# Antibody swaps against a Streptomyces Big-1 domain protein

The target is a Big-1 domain-containing protein from Streptomyces, possibly a single domain of it. Its site is a surface of strands edged by loops, and the binder is an antibody Fv.

Target sequence: MTYTMEALSGNGQGVERGERFAPLVVRLVSEEDGNPVGGAVVSYFVDDSQGTGTDFHGGSPVRVTSTIDGTATTDVPLVAGDSAGQVTIRVTADSANCTLKLTVR

Starting design: VH: QVQLVQSGAEVKKPGSSVKVSCKASGYTFNNSIINWVRQAPGQGLEYLGIIVVIFDFTNYNEKFKGRVTITADKSTSTAYMELSSLRSEDTAVYYCARITFSTGPTWDEDLVWGQGTMVTVSS VL: DVVMTQSPLSLPVTLGQPASISCRSSQSLVESDGNTMLYWFQQRPGQSPRRLIYQASNRASGVPDRFSGSGSGTDFTLKISRVEAEDVGVYYCMQTMTISLTFGQGTKLEIK

Numbering is sequential along each chain. All structures and binding outcomes here are computed, not measured. Each variant is built on the incumbent, the best design so far.

## The light-chain loops and their heavy-chain partners

Variant 1 is light-chain I99L. The isoleucine rests on target F45 and shares a backbone hydrogen bond with target S60. In silico, the swap should lower affinity sharply. No reliable pose emerges, though side-chain shape may matter with these particular neighbors.

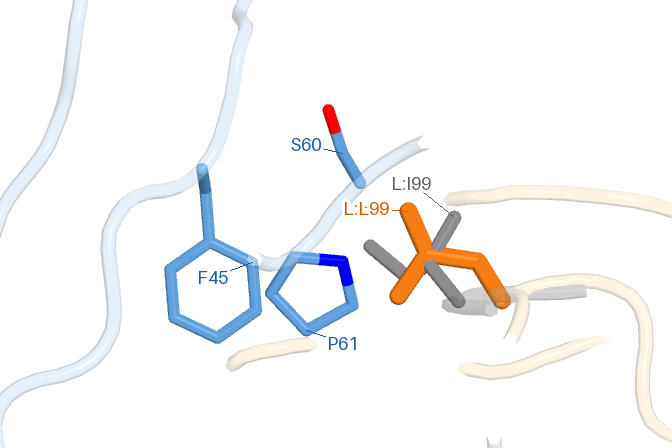
Light-chain I99L beside target F45, S60 and P61, with the old side chain gray, the new one orange and target residues blue. Dashes in these pictures mark polar contacts in a single prediction; the text follows the consensus of the predictions, so the two can differ.

Variant 2 combines heavy-chain N31Y and F101S with light-chain S32W and M97Q. The old heavy-chain pair covers target S95, F45, P61 and R63; the serine hydrogen-bonds to target D75, and the methionine makes only glancing contact. The variant is predicted to bind far less readily than the incumbent. Its placement is uncertain, and no swap can be singled out.

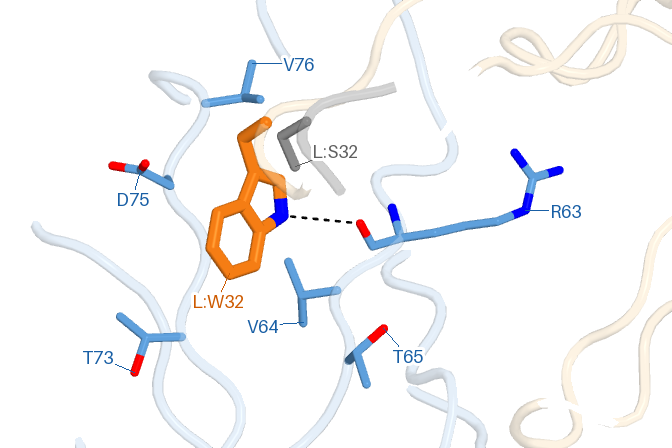
Light-chain S32W near target R63, T65 and D75.

Variant 3 is light-chain T96I, where the backbone hydrogen-bonds to target R63. Predicted affinity holds, and the swap is not kept. That bond survives, probably because it needs no particular side chain. Light-chain E31 stops packing against target R63, and light-chain D33 loses its bond to the target T65 backbone.

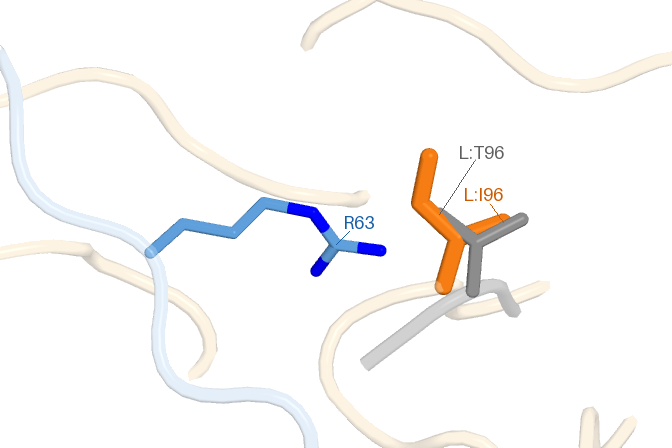
Light-chain T96I beside target R63.

Variant 4 joins heavy-chain F101G to light-chain S32Y, D33G and I99V. The phenylalanine and isoleucine share target F45, while the serine and aspartate hydrogen-bond to target D75 and T65, respectively. The computed verdict is severe impairment, with no dependable pose. The glycines may cost both contacts and loop rigidity, but their effect is not isolated.

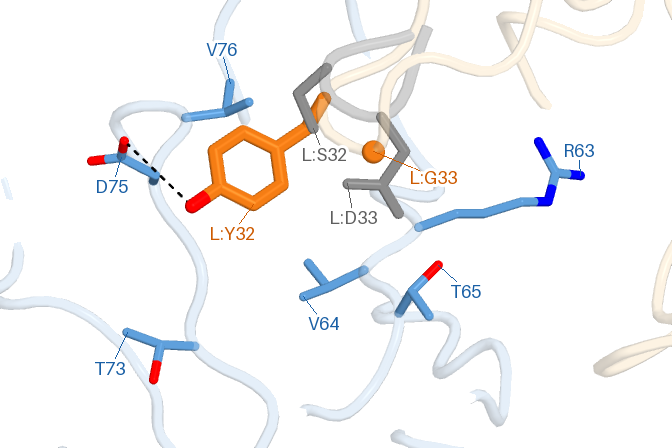
Light-chain S32Y and D33G near target R63, T65 and D75.

## CDR-H2 and the polar edges

Variant 5 carries heavy-chain N31Y and F55L with light-chain S32T and D33G. The asparagine meets target S95, the phenylalanine spans target R90, V91, T92, N97 and T99, and the light-chain pair bonds to target D75 and T65. In silico, these swaps should greatly lower affinity. The complex is unresolved; losing a broad aromatic contact is one possible cause.

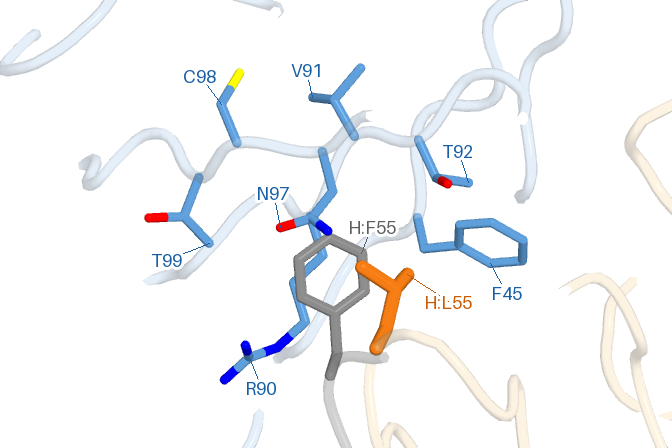
Heavy-chain F55L near target R90, T92 and N97.

Variant 6 groups heavy-chain N31G, I54L and F55L with light-chain E31N. The old heavy-chain residues lie along the target patch around T92, S95 and N97, and the glutamate leans on target R63. Modelled binding is far weaker than the incumbent's. Without a trustworthy pose, the loss cannot be divided among the swaps.

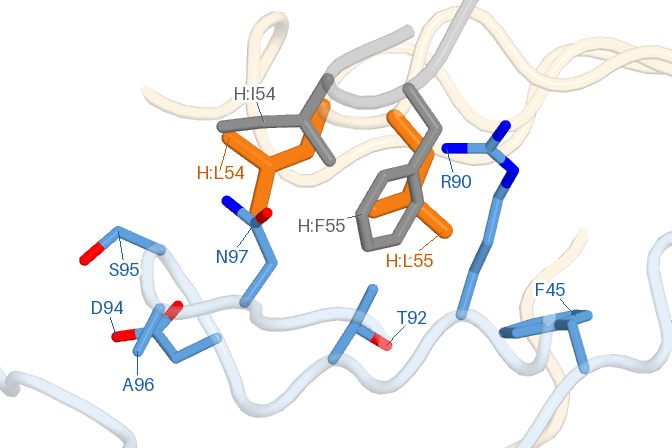
Heavy-chain F55L and I54L near target R90, T92, S95 and N97.

Variant 7 is light-chain S32D, replacing a hydrogen-bond partner of target D75. As a result, predicted affinity decreases steeply. No clear binding mode appears, but repulsion between neighboring carboxylates is a plausible reason.

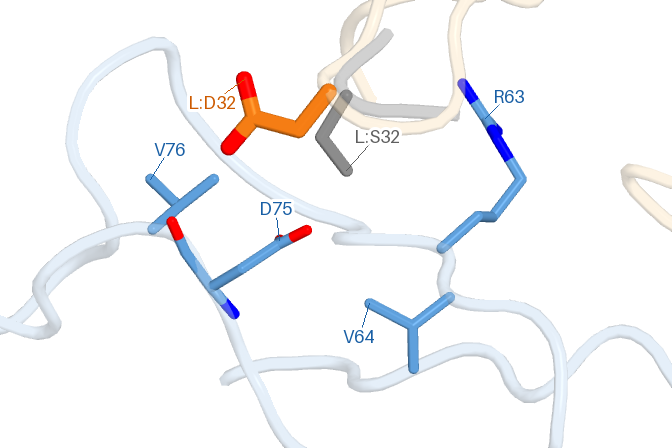
Light-chain S32D near target R63 and D75.

Variant 8 isolates heavy-chain I54L, at a residue that only brushes target S95 and N97. The computed verdict is severe impairment, and the pose is uncertain. Such faint contacts do not explain the loss; the beta-branched isoleucine may help shape its loop.

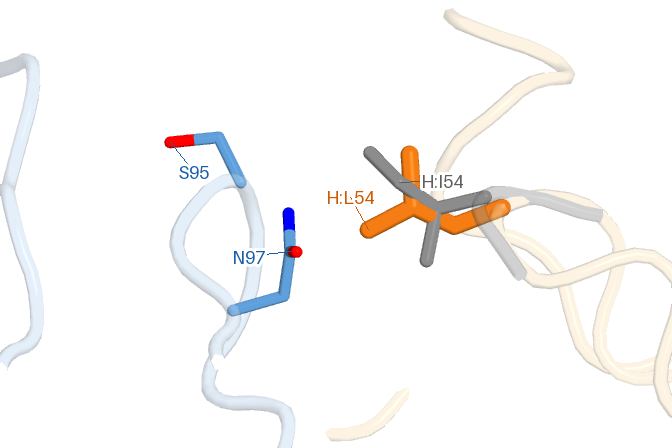
Heavy-chain I54L beside target S95 and N97.

## Around target F45 and R63

Variant 9 is light-chain I99T, again at the isoleucine on target F45 and S60. In silico, it should lower affinity. Threonine keeps both the packing and the backbone bond, so the cost may come from covering an aromatic ring with a smaller, more polar group.

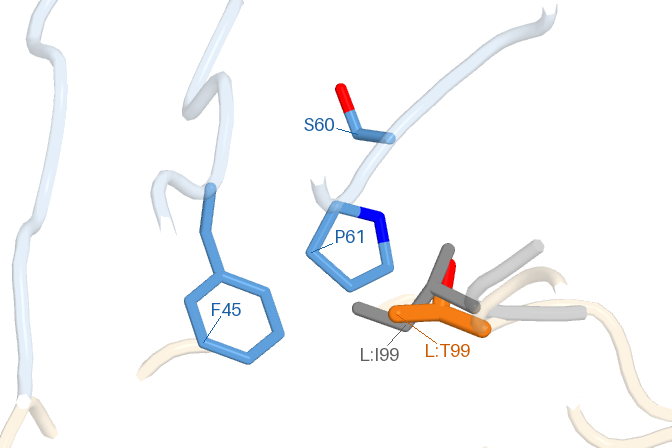
Light-chain I99T beside target F45, S60 and P61.

Variant 10 combines heavy-chain I33L with light-chain D33T, M37T and I99L. Both isoleucines touch target F45, the aspartate bonds to target T65, and the methionine lies against target R63. The variant is expected to bind about as readily as the incumbent and is not kept.

Light-chain T33 now packs against target V41, R63 and V64, and light-chain L99 against target F45 and P61, while the other swapped residues largely lose contact. Light-chain I99L, so costly alone, appears to depend on its surroundings.

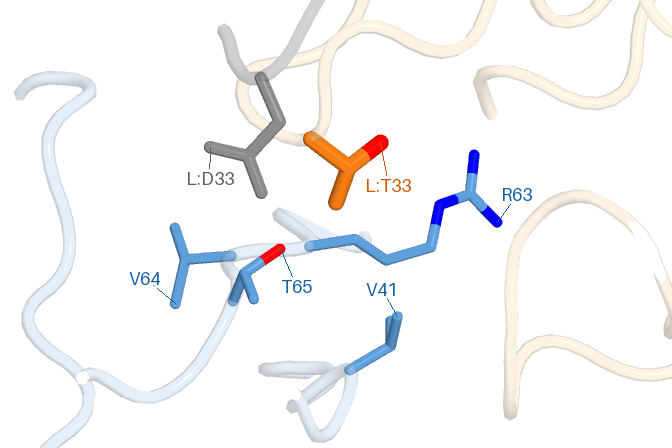
Light-chain D33T with target V41, R63, V64 and T65.

Variant 11 is heavy-chain F101T, removing a ring that touches target F45, P61 and R63. Predicted affinity decreases. The threonine leaves those partners and merely grazes target T92 and D94, while heavy-chain F55 loses target T99. A new contact between heavy-chain I54 and target S95 apparently fails to compensate.

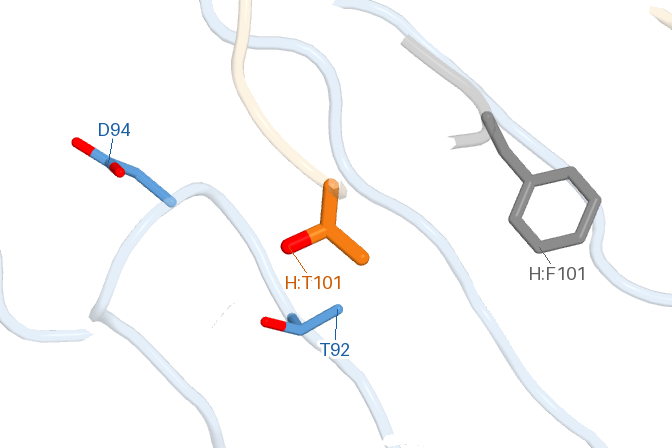
Heavy-chain F101T near target T92 and D94, with the old binder overlaid on the new pose.

Variant 12 joins heavy-chain S102E to light-chain D33N, M37Y and I99L. The serine skims target V41, and the light-chain residues engage target T65, R63 and F45, respectively. The computed verdict is essentially no change, so the starting design remains the incumbent.

The glutamate packs against target V41 and bonds to target S43, and the tyrosine keeps target R63. The asparagine loses hydrogen bonding to target T65, and the leucine retains target F45 but loses the backbone bond to target S60. Gains and losses may cancel.

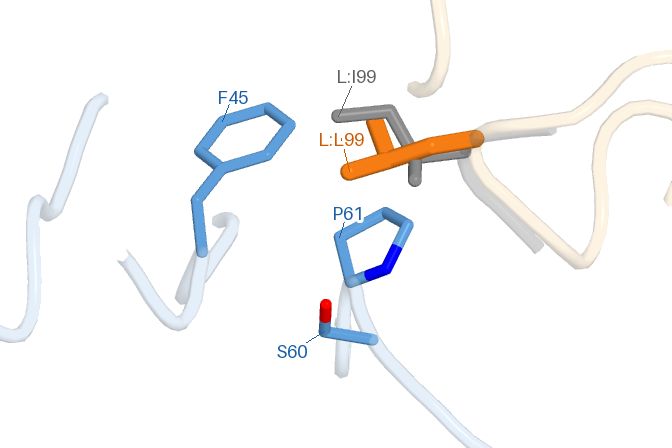
Light-chain I99L with target F45, S60 and P61.

Variant 13 carries heavy-chain T100D and F101V with light-chain M37Y and M97K. The threonine has no stable target contact, and the phenylalanine covers target F45, P61 and R63. Light-chain M37 rests on target R63, which light-chain M97 only skims. In silico, the set should raise affinity, and it becomes the incumbent.

The valine keeps target F45, the valine and lysine backbones bond to target R63, and the tyrosine packs against that arginine. The new aspartate makes no lasting contact. Heavy-chain S102 gains target S43 and F45, while light-chain D33 trades its bonds to target T65 for packing on target V41. A better-seated CDR-H3 may explain the gain, but no single swap can claim it.

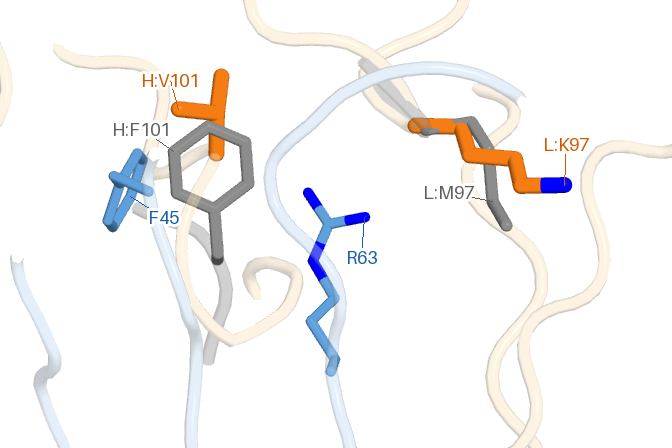
Heavy-chain F101V and light-chain M97K near target F45 and R63, with the old binder overlaid on the new pose.

Variant 14 is light-chain E31Q. In the new incumbent, the glutamate packs against target R63, bonds to its backbone and forms a salt bridge with it. The variant is predicted to bind about as readily and is not kept. Glutamine loses the salt bridge but bonds to the backbones of target P61 and R63, suggesting that the charge is dispensable. Heavy-chain I33 also replaces heavy-chain V101 on target F45.

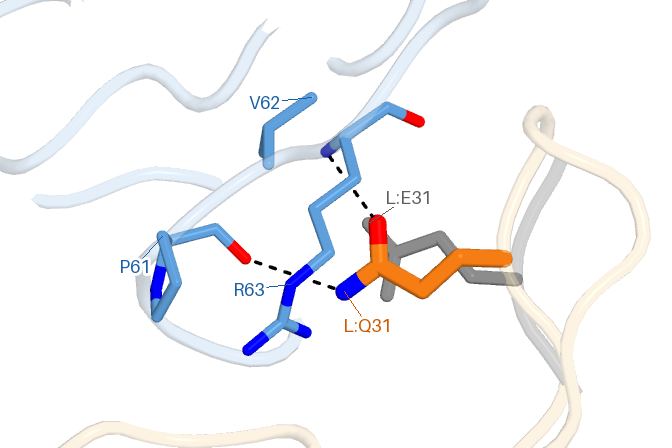
Light-chain E31Q beside target P61, V62 and R63.

## CDR-H3 and the surrounding loops

Variant 15 is heavy-chain W107S, at a tryptophan with no persistent target contact. Predicted affinity increases, and this variant becomes the incumbent. The serine makes no steady contact either, so contacts do not explain the gain. Removing bulk may let CDR-H3 settle more easily.

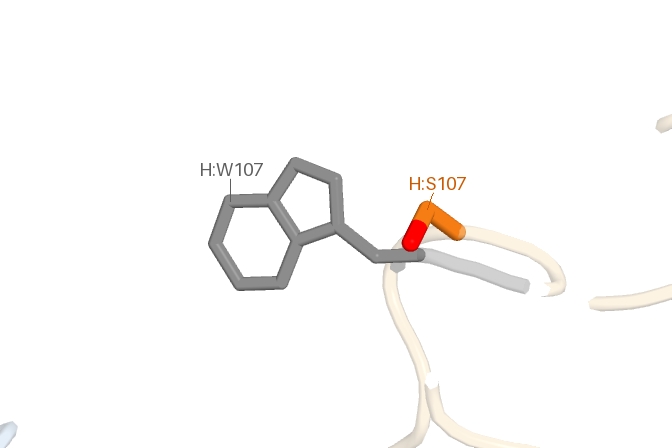
Heavy-chain W107S, with no target residue close enough to draw.

Variant 16 combines heavy-chain F55Y and V101E with light-chain S32R and T96W. The phenylalanine covers target R90, T92, N97 and T99. The others all bond to target R63, with the valine also on target F45 and the serine on target D75. The computed verdict is severe impairment, without a credible pose. Added bulk, or charge beside target F45, could be responsible.

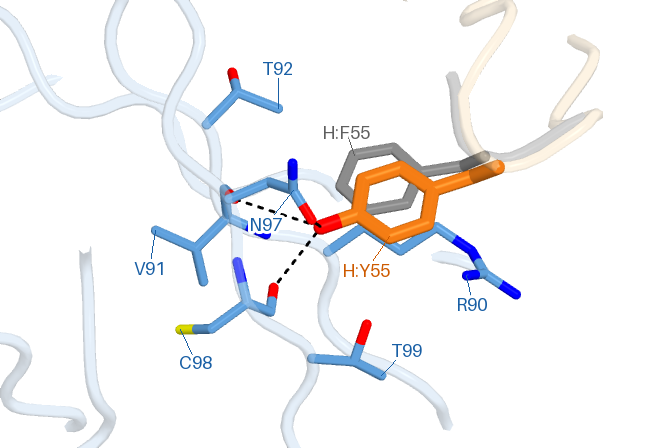
Heavy-chain F55Y near target R90, T92, N97 and T99.

Variant 17 joins heavy-chain G104E to light-chain D33S, Y37S and I99T. The glycine and aspartate lightly touch target R63, the tyrosine packs against it, and the isoleucine sits on target F45. In silico, the set should lower affinity greatly.

Light-chain S33 gains bonds to target R63 and T65, but light-chain S37 scarcely reaches the arginine and the glutamate finds no stable partner. Heavy-chain V101 and S102 leave target F45, although heavy-chain I33 returns to it. Thinner central packing may outweigh the new bonds.

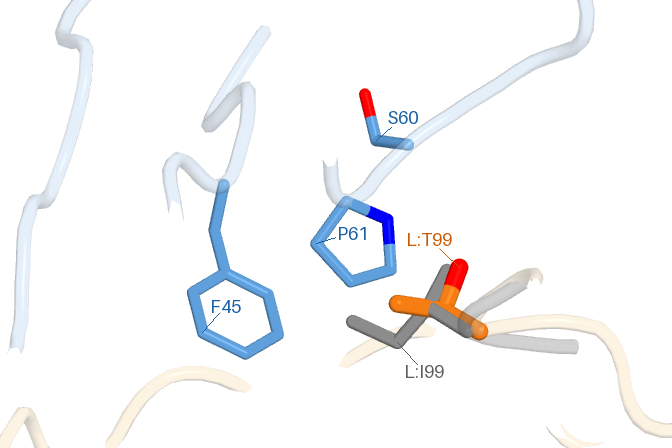
Light-chain I99T with target F45, S60 and P61.

Variant 18 carries heavy-chain F57Y and V101A with light-chain E31D and T98E. Both old heavy-chain residues touch target F45, the glutamate pairs with target R63, and the threonine skims target G58 to P61. The variant is expected to bind less readily than the incumbent.

The aspartate preserves the salt bridge, the new glutamate stays peripheral, and the tyrosine bonds to the target V46 backbone. However, heavy-chain positions 57, 101 and 102 all lose target F45, a likely source of the decline.

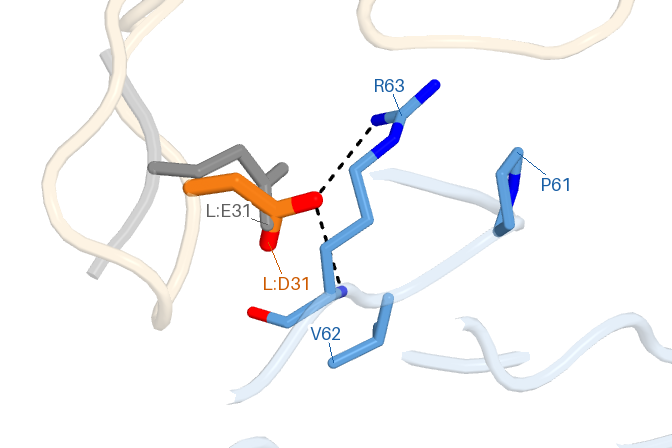
Light-chain E31D beside target P61, V62 and R63.

## The whole interface

The best design is variant 15, which carries heavy-chain T100D, F101V and W107S with light-chain M37Y and M97K. Its predicted binding is far better than the starting design's, and its interface is modelled with confidence.

Final design: VH: QVQLVQSGAEVKKPGSSVKVSCKASGYTFNNSIINWVRQAPGQGLEYLGIIVVIFDFTNYNEKFKGRVTITADKSTSTAYMELSSLRSEDTAVYYCARIDVSTGPTSDEDLVWGQGTMVTVSS VL: DVVMTQSPLSLPVTLGQPASISCRSSQSLVESDGNTYLYWFQQRPGQSPRRLIYQASNRASGVPDRFSGSGSGTDFTLKISRVEAEDVGVYYCMQTKTISLTFGQGTKLEIK

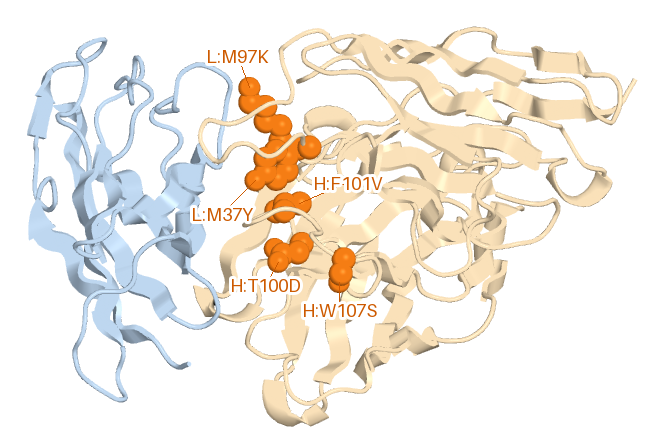
The final complex, with the target pale blue, the binder pale orange and side chains that differ from the start as orange spheres.

The predictions favor a binder that covers target F45 and surrounds target R63. Nonpolar side chains suit the ring: heavy-chain F57 and V101 and light-chain I99, supported by heavy-chain S102. The arginine takes backbone hydrogen bonds from heavy-chain positions 101 and 102 and light-chain positions 96 and 97, so loop placement probably matters as much as side-chain identity. Light-chain Y37 packs against it, and either glutamate or glutamine serves at light-chain position 31.

At the edges, the predictions favor keeping light-chain S32, small and neutral, beside target D75, and isoleucine at heavy-chain position 54. They also support heavy-chain F55 across the target strands, although it is never swapped alone. Away from direct contact, serine is preferred to tryptophan at heavy-chain position 107. They disfavor an aspartate at light-chain position 32, threonine at heavy-chain position 101 or light-chain position 99, light-chain I99L on its own, and combinations that strip packing from target F45.